Replacements in a nanobody against a DNA primase/polymerase domain

The target is the DNA primase/polymerase bifunctional N-terminal domain-containing protein, or one domain of it: MLYHISRTRCEVCGTYLGAAQAHGGSSRRYCSPACKQRAYRDRRAIPSELKTLHRWARADGKRPIQPSGLPASTTDPSTWSDYRDVQSGTGDGMGIMLGDGLACYDLDHCLGTDRLLELLGRVKEPVIWSEISMSGDGLHIFVRSTAPSYKRGGVEYYSHGRFIRMTGRRYRI
The starting binder is a nanobody, numbered sequentially along the chain: QVQLQESGGGLVQPGGSLRLSCAASGSLSDDAVLGWYRQPPGKQREWVATILYDGSTDYADSVKGRFAISRDNAKNTVYLQMNDLKPEDTAVYYCNAAAGRRNSWGQGTQVTVSS

The two are predicted to dock like this:
Amino acid sequence: MLYHISRTRCEVCGTYLGAAQAHGGSSRRYCSPACKQRAYRDRRAIPSELKTLHRWARADGKRPIQPSGLPASTTDPSTWSDYRDVQSGTGDGMGIMLGDGLACYDLDHCLGTDRLLELLGRVKEPVIWSEISMSGDGLHIFVRSTAPSYKRGGVEYYSHGRFIRMTGRRYRI
Amino acid sequence: QVQLQESGGGLVQPGGSLRLSCAASGSLSDDAVLGWYRQPPGKQREWVATILYDGSTDYADSVKGRFAISRDNAKNTVYLQMNDLKPEDTAVYYCNAAAGRRNSWGQGTQVTVSS
């Protein structure tokens, strides 16, 4: 009884999109501009895997600070905050402290170079999140890894004792 | 694959203005990062400006306050408005689109700032 419809409902709200365009309707994913905009924002959201960590700090440029304005230490968790507590406060942004399986590749000046594919190919670990760095032409790629930090060939990789200023500017890999 | 074509370069006096355009043809992902780069004579290509799909922008320090990047998603076109031009802005300007593991360049447009 139930016939096969390969794509019949809005990805956001589940509203029926209609079967009349079975051969011509393959590109329609959303019932409305509002649902399209919501899906767009959701795809760019920092994942809950990061948001649930107690590793957050406000930032003044790249310097970690507590929401109060007091310094935050990359090695003293008593100075760290929850994600909800860094959405406002002193400084000009927020970031996250690396460690305990949370690591980050810092790929400087990689967007718009002939090396982009080669540099991304060096990232072998499971990727949690990737975003455009403050410079506008680099990437921060967060991965699950405990491997030791290194700096080589235009790649910086950190697995502990480092604060990464985040931008929230998702780059899809 | 996307193809990019720059236009709007030329010769201008110091203090002048130019507007560069970059038209994209072919398939361009809605997550693509669009930007402008420049290569001064005898030097390496350097980043100038970036614009995301949501309109957020970033600039190299050397052009902040003088250059403005913008995009028209309906026309698949990115622009670079260049004001208060200086001799050190002389370069070939390249449009770039980065998406996933793919990086596409235009052929470039020459901007020359000379009295």
The structures and effects described here are all computed: they are likely, but no experiment has verified them.

The first candidate carried one replacement in CDR2, serine 56 to proline. So, the proline variant versus the parent: it was predicted to bind more weakly, and serine stayed. Ser56 had made only a light contact with the target's Arg169, and proline could not be placed there with confidence. A likely reason is that proline is rigid and has no polar group to offer, which may have disturbed the loop.

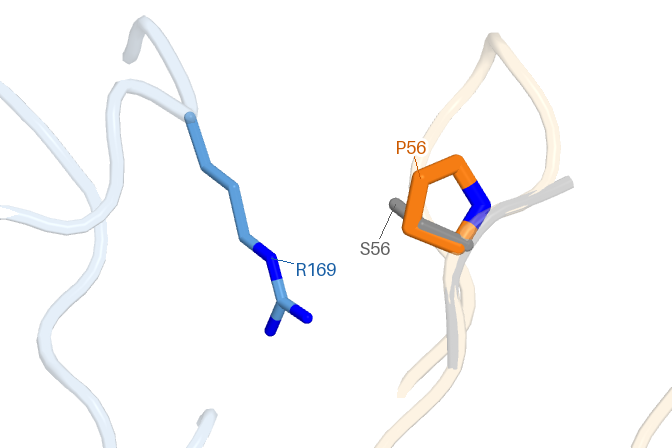
Serine 56 to proline, with the old side chain in gray, the new one in orange and the target's Arg169 in blue, the variant laid onto the parent's pose. Each close-up shows one of several predicted models, with close polar atoms joined by dashes; the discussion ignores those that don't recur across predictions.

The second candidate paired aspartate 54 to asparagine in CDR2 with asparagine 103 to aspartate in CDR3. Here is what the pair was predicted to do to this binder: it lowered affinity, so neither replacement was kept. In the parent, Asp54 lightly touched the target's Tyr40, while the side chain of Asn103 hydrogen-bonded to the backbone of Thr113 and packed against Leu116. Neither new side chain settled into a reliable position. Exchanging the neutral amide at 103 for a negative charge may have cost that hydrogen bond, but the two changes were not separated.

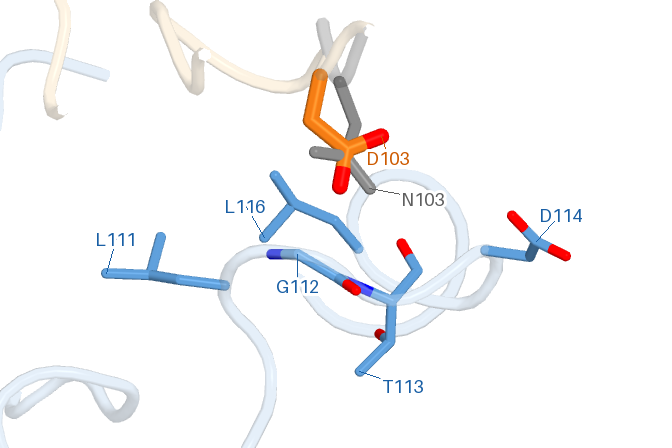
Asparagine 103 to aspartate, shown with the target's Leu111, Gly112, Thr113, Asp114 and Leu116, the variant laid onto the parent's pose.

The next candidate combined aspartate 31 to glutamate in CDR1 with threonine 50 to isoleucine in CDR2. What the pair produced, where the target was concerned, was weaker predicted binding, and the parent stood. Asp31 had formed salt bridges with the target's Arg44 and Arg172, and the side chain of Thr50 had hydrogen-bonded to the backbone of Gly136. The model was unsure of both replacements. Glutamate keeps the charge, but isoleucine has no hydroxyl with which to hydrogen-bond, so the second change may have contributed to the loss.

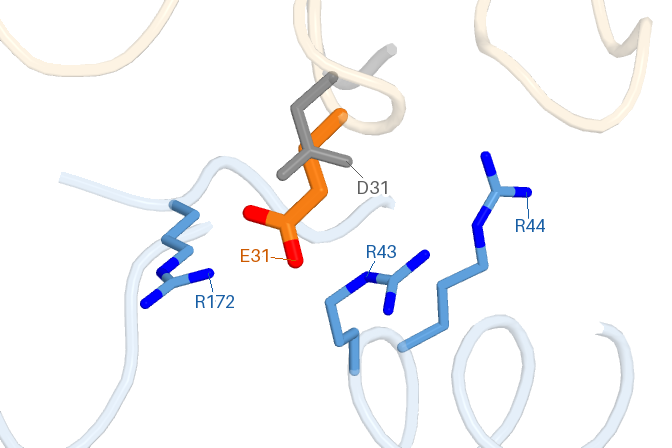
Aspartate 31 to glutamate, shown with the target's Arg43, Arg44 and Arg172.

Tyrosine 53 to arginine, in CDR2, came next. Under this variant, interaction with the target was predicted to be disfavoured, and tyrosine was retained. Tyr53 had packed its ring against the target's Tyr40, whereas arginine found no dependable position. The target has arginines of its own in this area, among them Arg43 and Arg44, so a further positive charge was probably unwelcome.

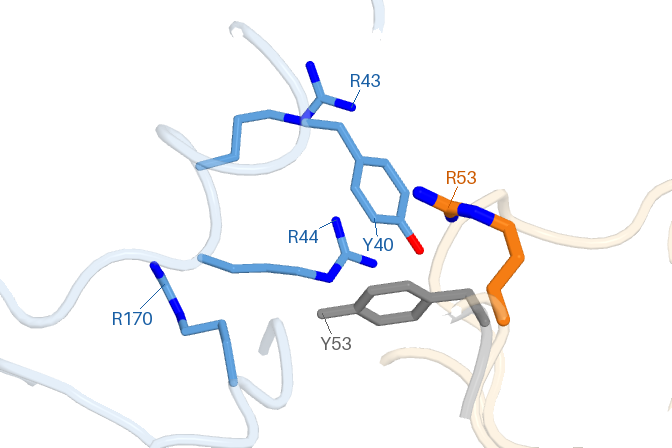
Tyrosine 53 to arginine, shown with the target's Tyr40, Arg43, Arg44 and Arg170, the variant laid onto the parent's pose.

Another candidate changed aspartate 58 to serine, at the end of CDR2. So, the serine variant versus the parent: it was predicted to bind more tightly, and it became the new parent. This is surprising from the contacts alone. Asp58 had formed a salt bridge with the target's Arg169 and packed on Gly136, while Ser58 only grazed Met134, Ser135 and Gly136. The listed contacts do not explain the gain, and they are a reminder that a visible salt bridge need not be worth keeping.

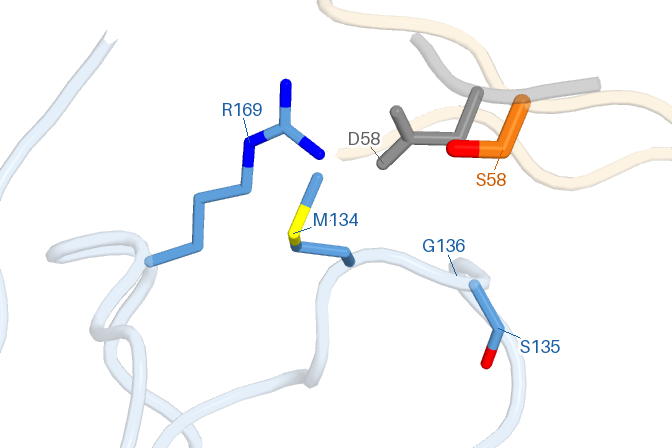
Aspartate 58 to serine, shown with the target's Met134, Ser135, Gly136 and Arg169.

With Ser58 in place, aspartate 31 to phenylalanine in CDR1 was combined with leucine 52 to aspartate in CDR2. Here is what the pair was predicted to do to this binder: it raised affinity by a large margin, and both replacements were carried forward. Asp31 gave up a salt bridge with the target's Arg44, and Phe31 made no lasting contact in its place. Leu52 had packed on Ile132 and Arg169; Asp52 instead formed a salt bridge with Arg169. Elsewhere, the binder's Ala32 now packed on Tyr171, Tyr37 hydrogen-bonded to Asp137, and Arg45 formed a salt bridge with Asp114. The opposite charges at 52 and Arg169 are a plausible source of the gain, though the pair was never split.

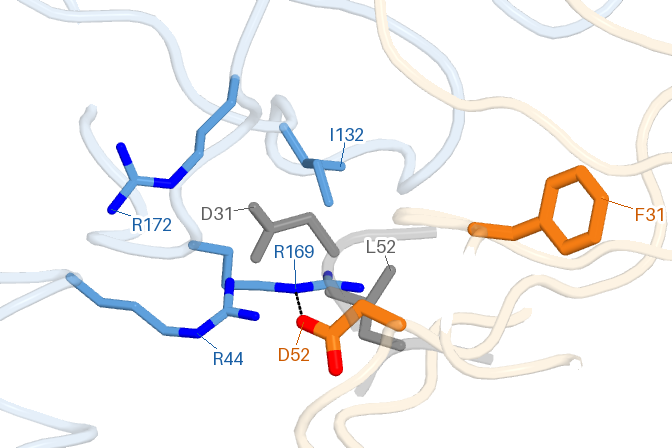
Aspartate 31 to phenylalanine and leucine 52 to aspartate, shown with the target's Arg44, Ile132, Arg169 and Arg172.

Threonine 50 to leucine was then tried alone in CDR2. What it produced, where the target was concerned, was much weaker predicted binding, so threonine remained. The side chain of Thr50 had hydrogen-bonded to the backbone of Gly136 and packed on Gly136 and Asp137; leucine had no trustworthy placement. Leucine is larger and cannot form that hydrogen bond, which probably accounts for much of the loss.

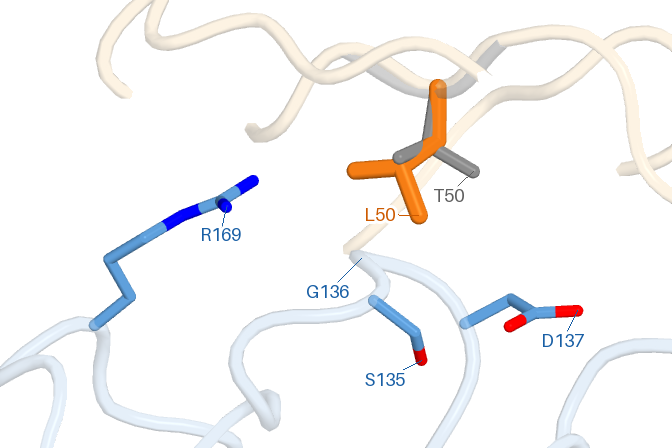
Threonine 50 to leucine, shown with the target's Ser135, Gly136, Asp137 and Arg169, the variant laid onto the parent's pose.

Two CDR3 replacements followed together: asparagine 96 to tyrosine and asparagine 103 to glutamine. Under this variant, interaction with the target was predicted to be strongly disfavoured, and neither was adopted. Tyr96 did gain contacts, packing on Leu111 and Gly112 and hydrogen-bonding to the backbone of Gly112. Gln103 kept its hydrogen bond to the backbone of Thr113 and its packing on Leu116, but exchanged the one to Leu111 for one to Gly112. Meanwhile the links from Tyr37 to Asp137 and from Arg45 to Asp114 disappeared. The larger side chains may have displaced these better-placed polar contacts.

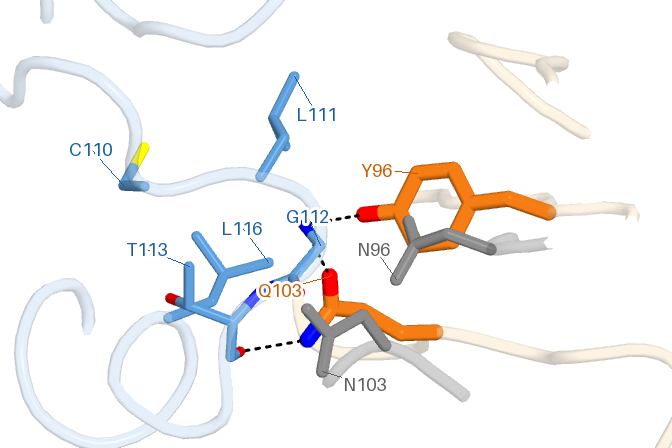
Asparagine 96 to tyrosine and asparagine 103 to glutamine, shown with the target's Cys110, Leu111, Gly112, Thr113 and Leu116.

Glutamine 103 appeared again, this time with serine 56 to aspartate in CDR2. So, this double variant versus the parent: it was predicted to bind more weakly, and the parent was unchanged. Asp56 packed on Arg169, more than Ser56 had managed, and Tyr53 gained a hydrogen bond to Arg29. Gln103 made the same exchange of Leu111 for Gly112, however, and the pose shifted. Tyr37 lost its bond to Asp137, and Thr50 its packing on Gly136. The extra length of glutamine may have driven the shift, but this pair cannot prove it.

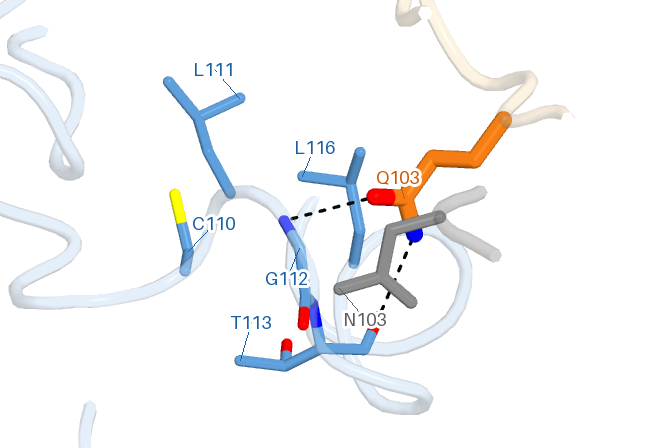
Asparagine 103 to glutamine, shown with the target's Cys110, Leu111, Gly112, Thr113 and Leu116.

Glutamine 103 was also joined to threonine 50 to leucine. Here is what that pair was predicted to do to this binder: it lowered affinity greatly, and both were dropped. Leu50 made only glancing contacts with Leu111, Ile132, Gly136 and Arg169, without the hydrogen bond of Thr50. Gln103 behaved as before, and the bond from Tyr37 to Asp137 was again missing. Since leucine 50 had been strongly unfavorable alone, the missing hydroxyl is a likely part of the cause.

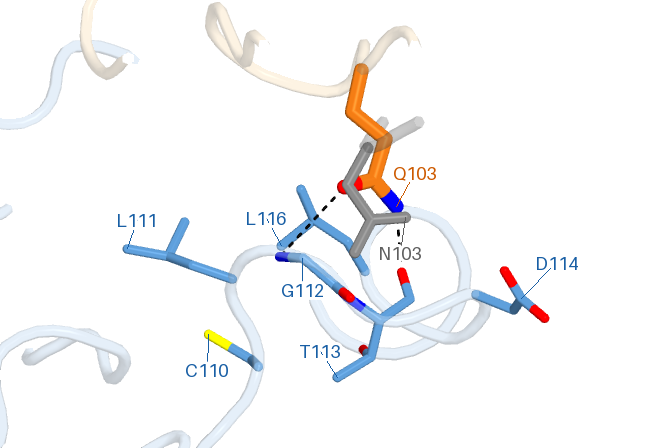
Asparagine 103 to glutamine, shown with the target's Cys110, Leu111, Gly112, Thr113, Asp114 and Leu116.

A further candidate joined tyrosine 53 to methionine in CDR2 with glycine 100 to tyrosine in CDR3. What the pair produced, where the target was concerned, was much weaker predicted binding, and neither was kept. Tyr53 had no settled contact in this parent, but the backbone of Gly100 hydrogen-bonded to the target's Tyr171. Both new side chains were poorly defined. A bulky ring in place of glycine may have crowded that close backbone approach, though methionine's share is unknown.

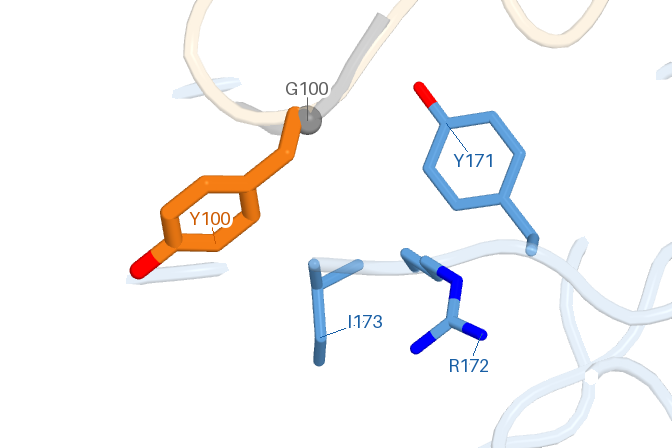
Glycine 100 to tyrosine, shown with the target's Tyr171, Arg172 and Ile173, the variant laid onto the parent's pose.

Aspartate 54 to tyrosine, in CDR2, was tested alone. Under this variant, interaction with the target was predicted to be strongly disfavoured, and aspartate stayed. Asp54 had made no stable contact, while Tyr54 packed on Arg43. That gain came with a shifted pose, in which Tyr37 lost Asp137, Arg45 lost Asp114 and Thr50 lost its packing on Gly136. The large ring probably forced the binder away from its better contacts.

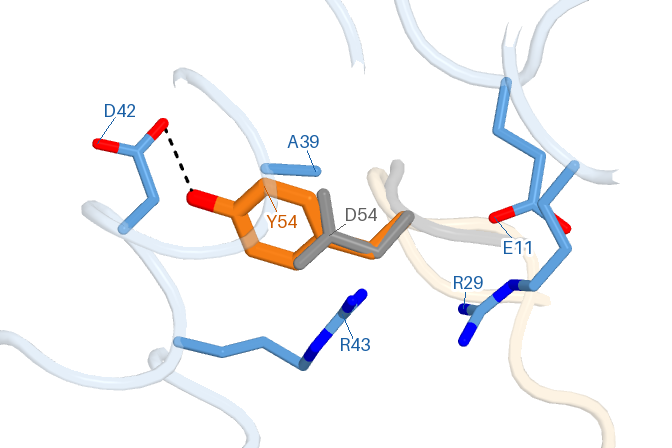
Aspartate 54 to tyrosine, shown with the target's Glu11, Arg29, Ala39, Asp42 and Arg43, the old binder laid onto the new pose.

Asparagine 103 to tyrosine then tested this CDR3 position by itself. So, the tyrosine variant versus the parent: it was predicted to bind much more weakly, and asparagine was kept. The side chain of Asn103 had hydrogen-bonded to the backbones of Leu111 and Thr113 while packing on Leu116, and tyrosine had no well-defined position there. Its ring is larger and lacks the amide, so it probably could not reproduce this compact set of contacts.

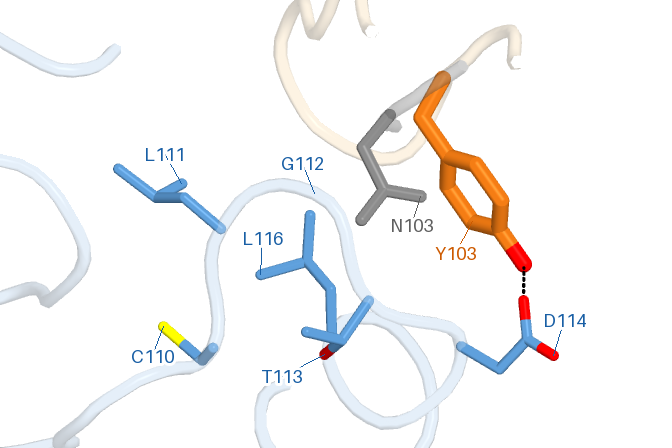
Asparagine 103 to tyrosine, shown with the target's Cys110, Leu111, Gly112, Thr113, Asp114 and Leu116.

Tyrosine 53 to glutamine was next paired with asparagine 103 to tryptophan. Here is what the pair was predicted to do to this binder: it lowered affinity greatly, and the parent stood. Tyr53 had no stable contact to lose, whereas Asn103 had its two backbone hydrogen bonds. Neither newcomer was modelled with certainty. Tryptophan, like tyrosine, is bulky and has no amide, which may explain much of the result, although glutamine 53 was not tested separately.

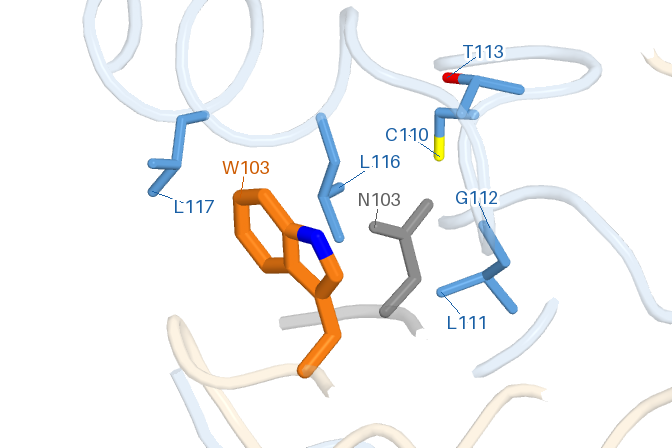
Asparagine 103 to tryptophan, shown with the target's Cys110, Leu111, Gly112, Thr113, Leu116 and Leu117.

Alanine 32 to glutamine in CDR1 was combined with serine 56 to asparagine in CDR2. What the pair produced, where the target was concerned, was tighter predicted binding, and both replacements entered the parent. Ala32 had only packed on Tyr171; Gln32 packed on Tyr171 and Arg172, and its side chain hydrogen-bonded to the backbone of Arg172. Asn56 packed on Arg169, which Ser56 had merely brushed. Longer polar side chains seem to suit both places, but the share of each is unknown.

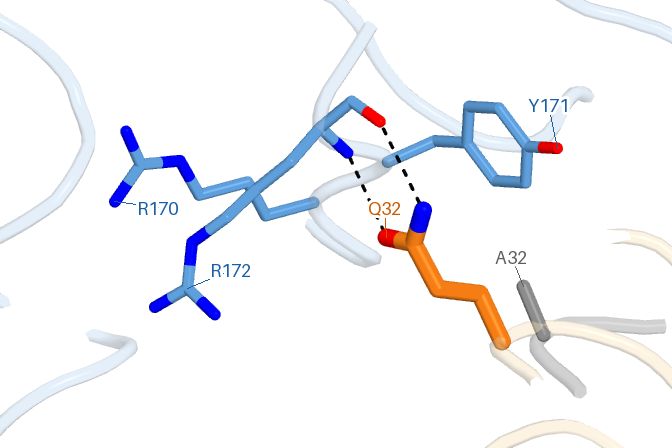
Alanine 32 to glutamine, shown with the target's Arg170, Tyr171 and Arg172.

That variant was the best design overall, predicted to bind far better than the starting binder. It carries Phe31, Gln32, Asp52, Asn56 and Ser58: QVQLQESGGGLVQPGGSLRLSCAASGSLSDFQVLGWYRQPPGKQREWVATIDYDGNTSYADSVKGRFAISRDNAKNTVYLQMNDLKPEDTAVYYCNAAAGRRNSWGQGTQVTVSS

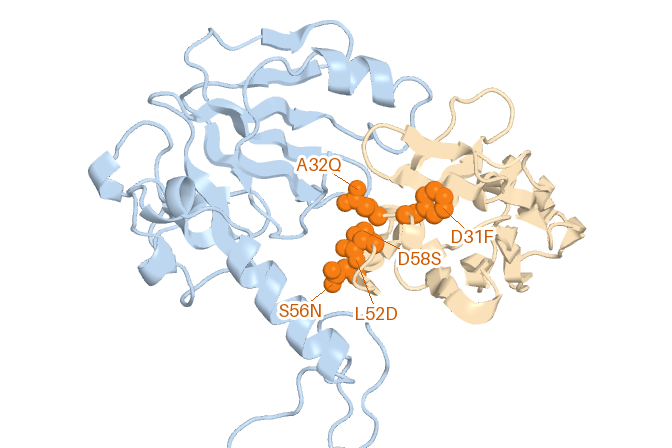
The whole final complex, with the target in pale blue, the binder in pale orange and the side chains that differ from the start as orange spheres.

The predictions favor a binder that reads this target's exposed backbone with small polar side chains. Position 50 wants threonine, which reaches the backbone of Gly136; leucine failed alone, and isoleucine failed in a pair. Position 103 wants asparagine, for the backbones of Leu111 and Thr113 and the surface of Leu116. Tyrosine was strongly unfavorable there alone, and aspartate, glutamine and tryptophan did no better in pairs. Position 32 appears to suit glutamine, and position 56 asparagine, while proline at 56 is best avoided. Serine is favored over aspartate at 58, for reasons the contacts leave open. Phenylalanine 31 and aspartate 52 are favored only as a pair, and the salt bridge from Asp52 to Arg169 is not among the final design's listed contacts.

Several residues that were never varied also carry the final interface: Val33 on Leu111, Ile132 and Tyr171; Tyr37 on Gly112 and Asp137; Arg45 on Asp114; Trp47 on His109, Ser135 and Asp137; Arg101 on Leu117 and Leu120; and Trp105 on Gly112 and Asp114. They are sensible ones to preserve. Gly100, whose backbone meets Tyr171, is probably best left small. Asp54 lies near the target's Asp42, a like charge that looks improvable, yet tyrosine there was strongly unfavorable and asparagine failed in a pair. Above all, the predictions warn against bulk that wins one new contact while shifting the binder off its polar ones.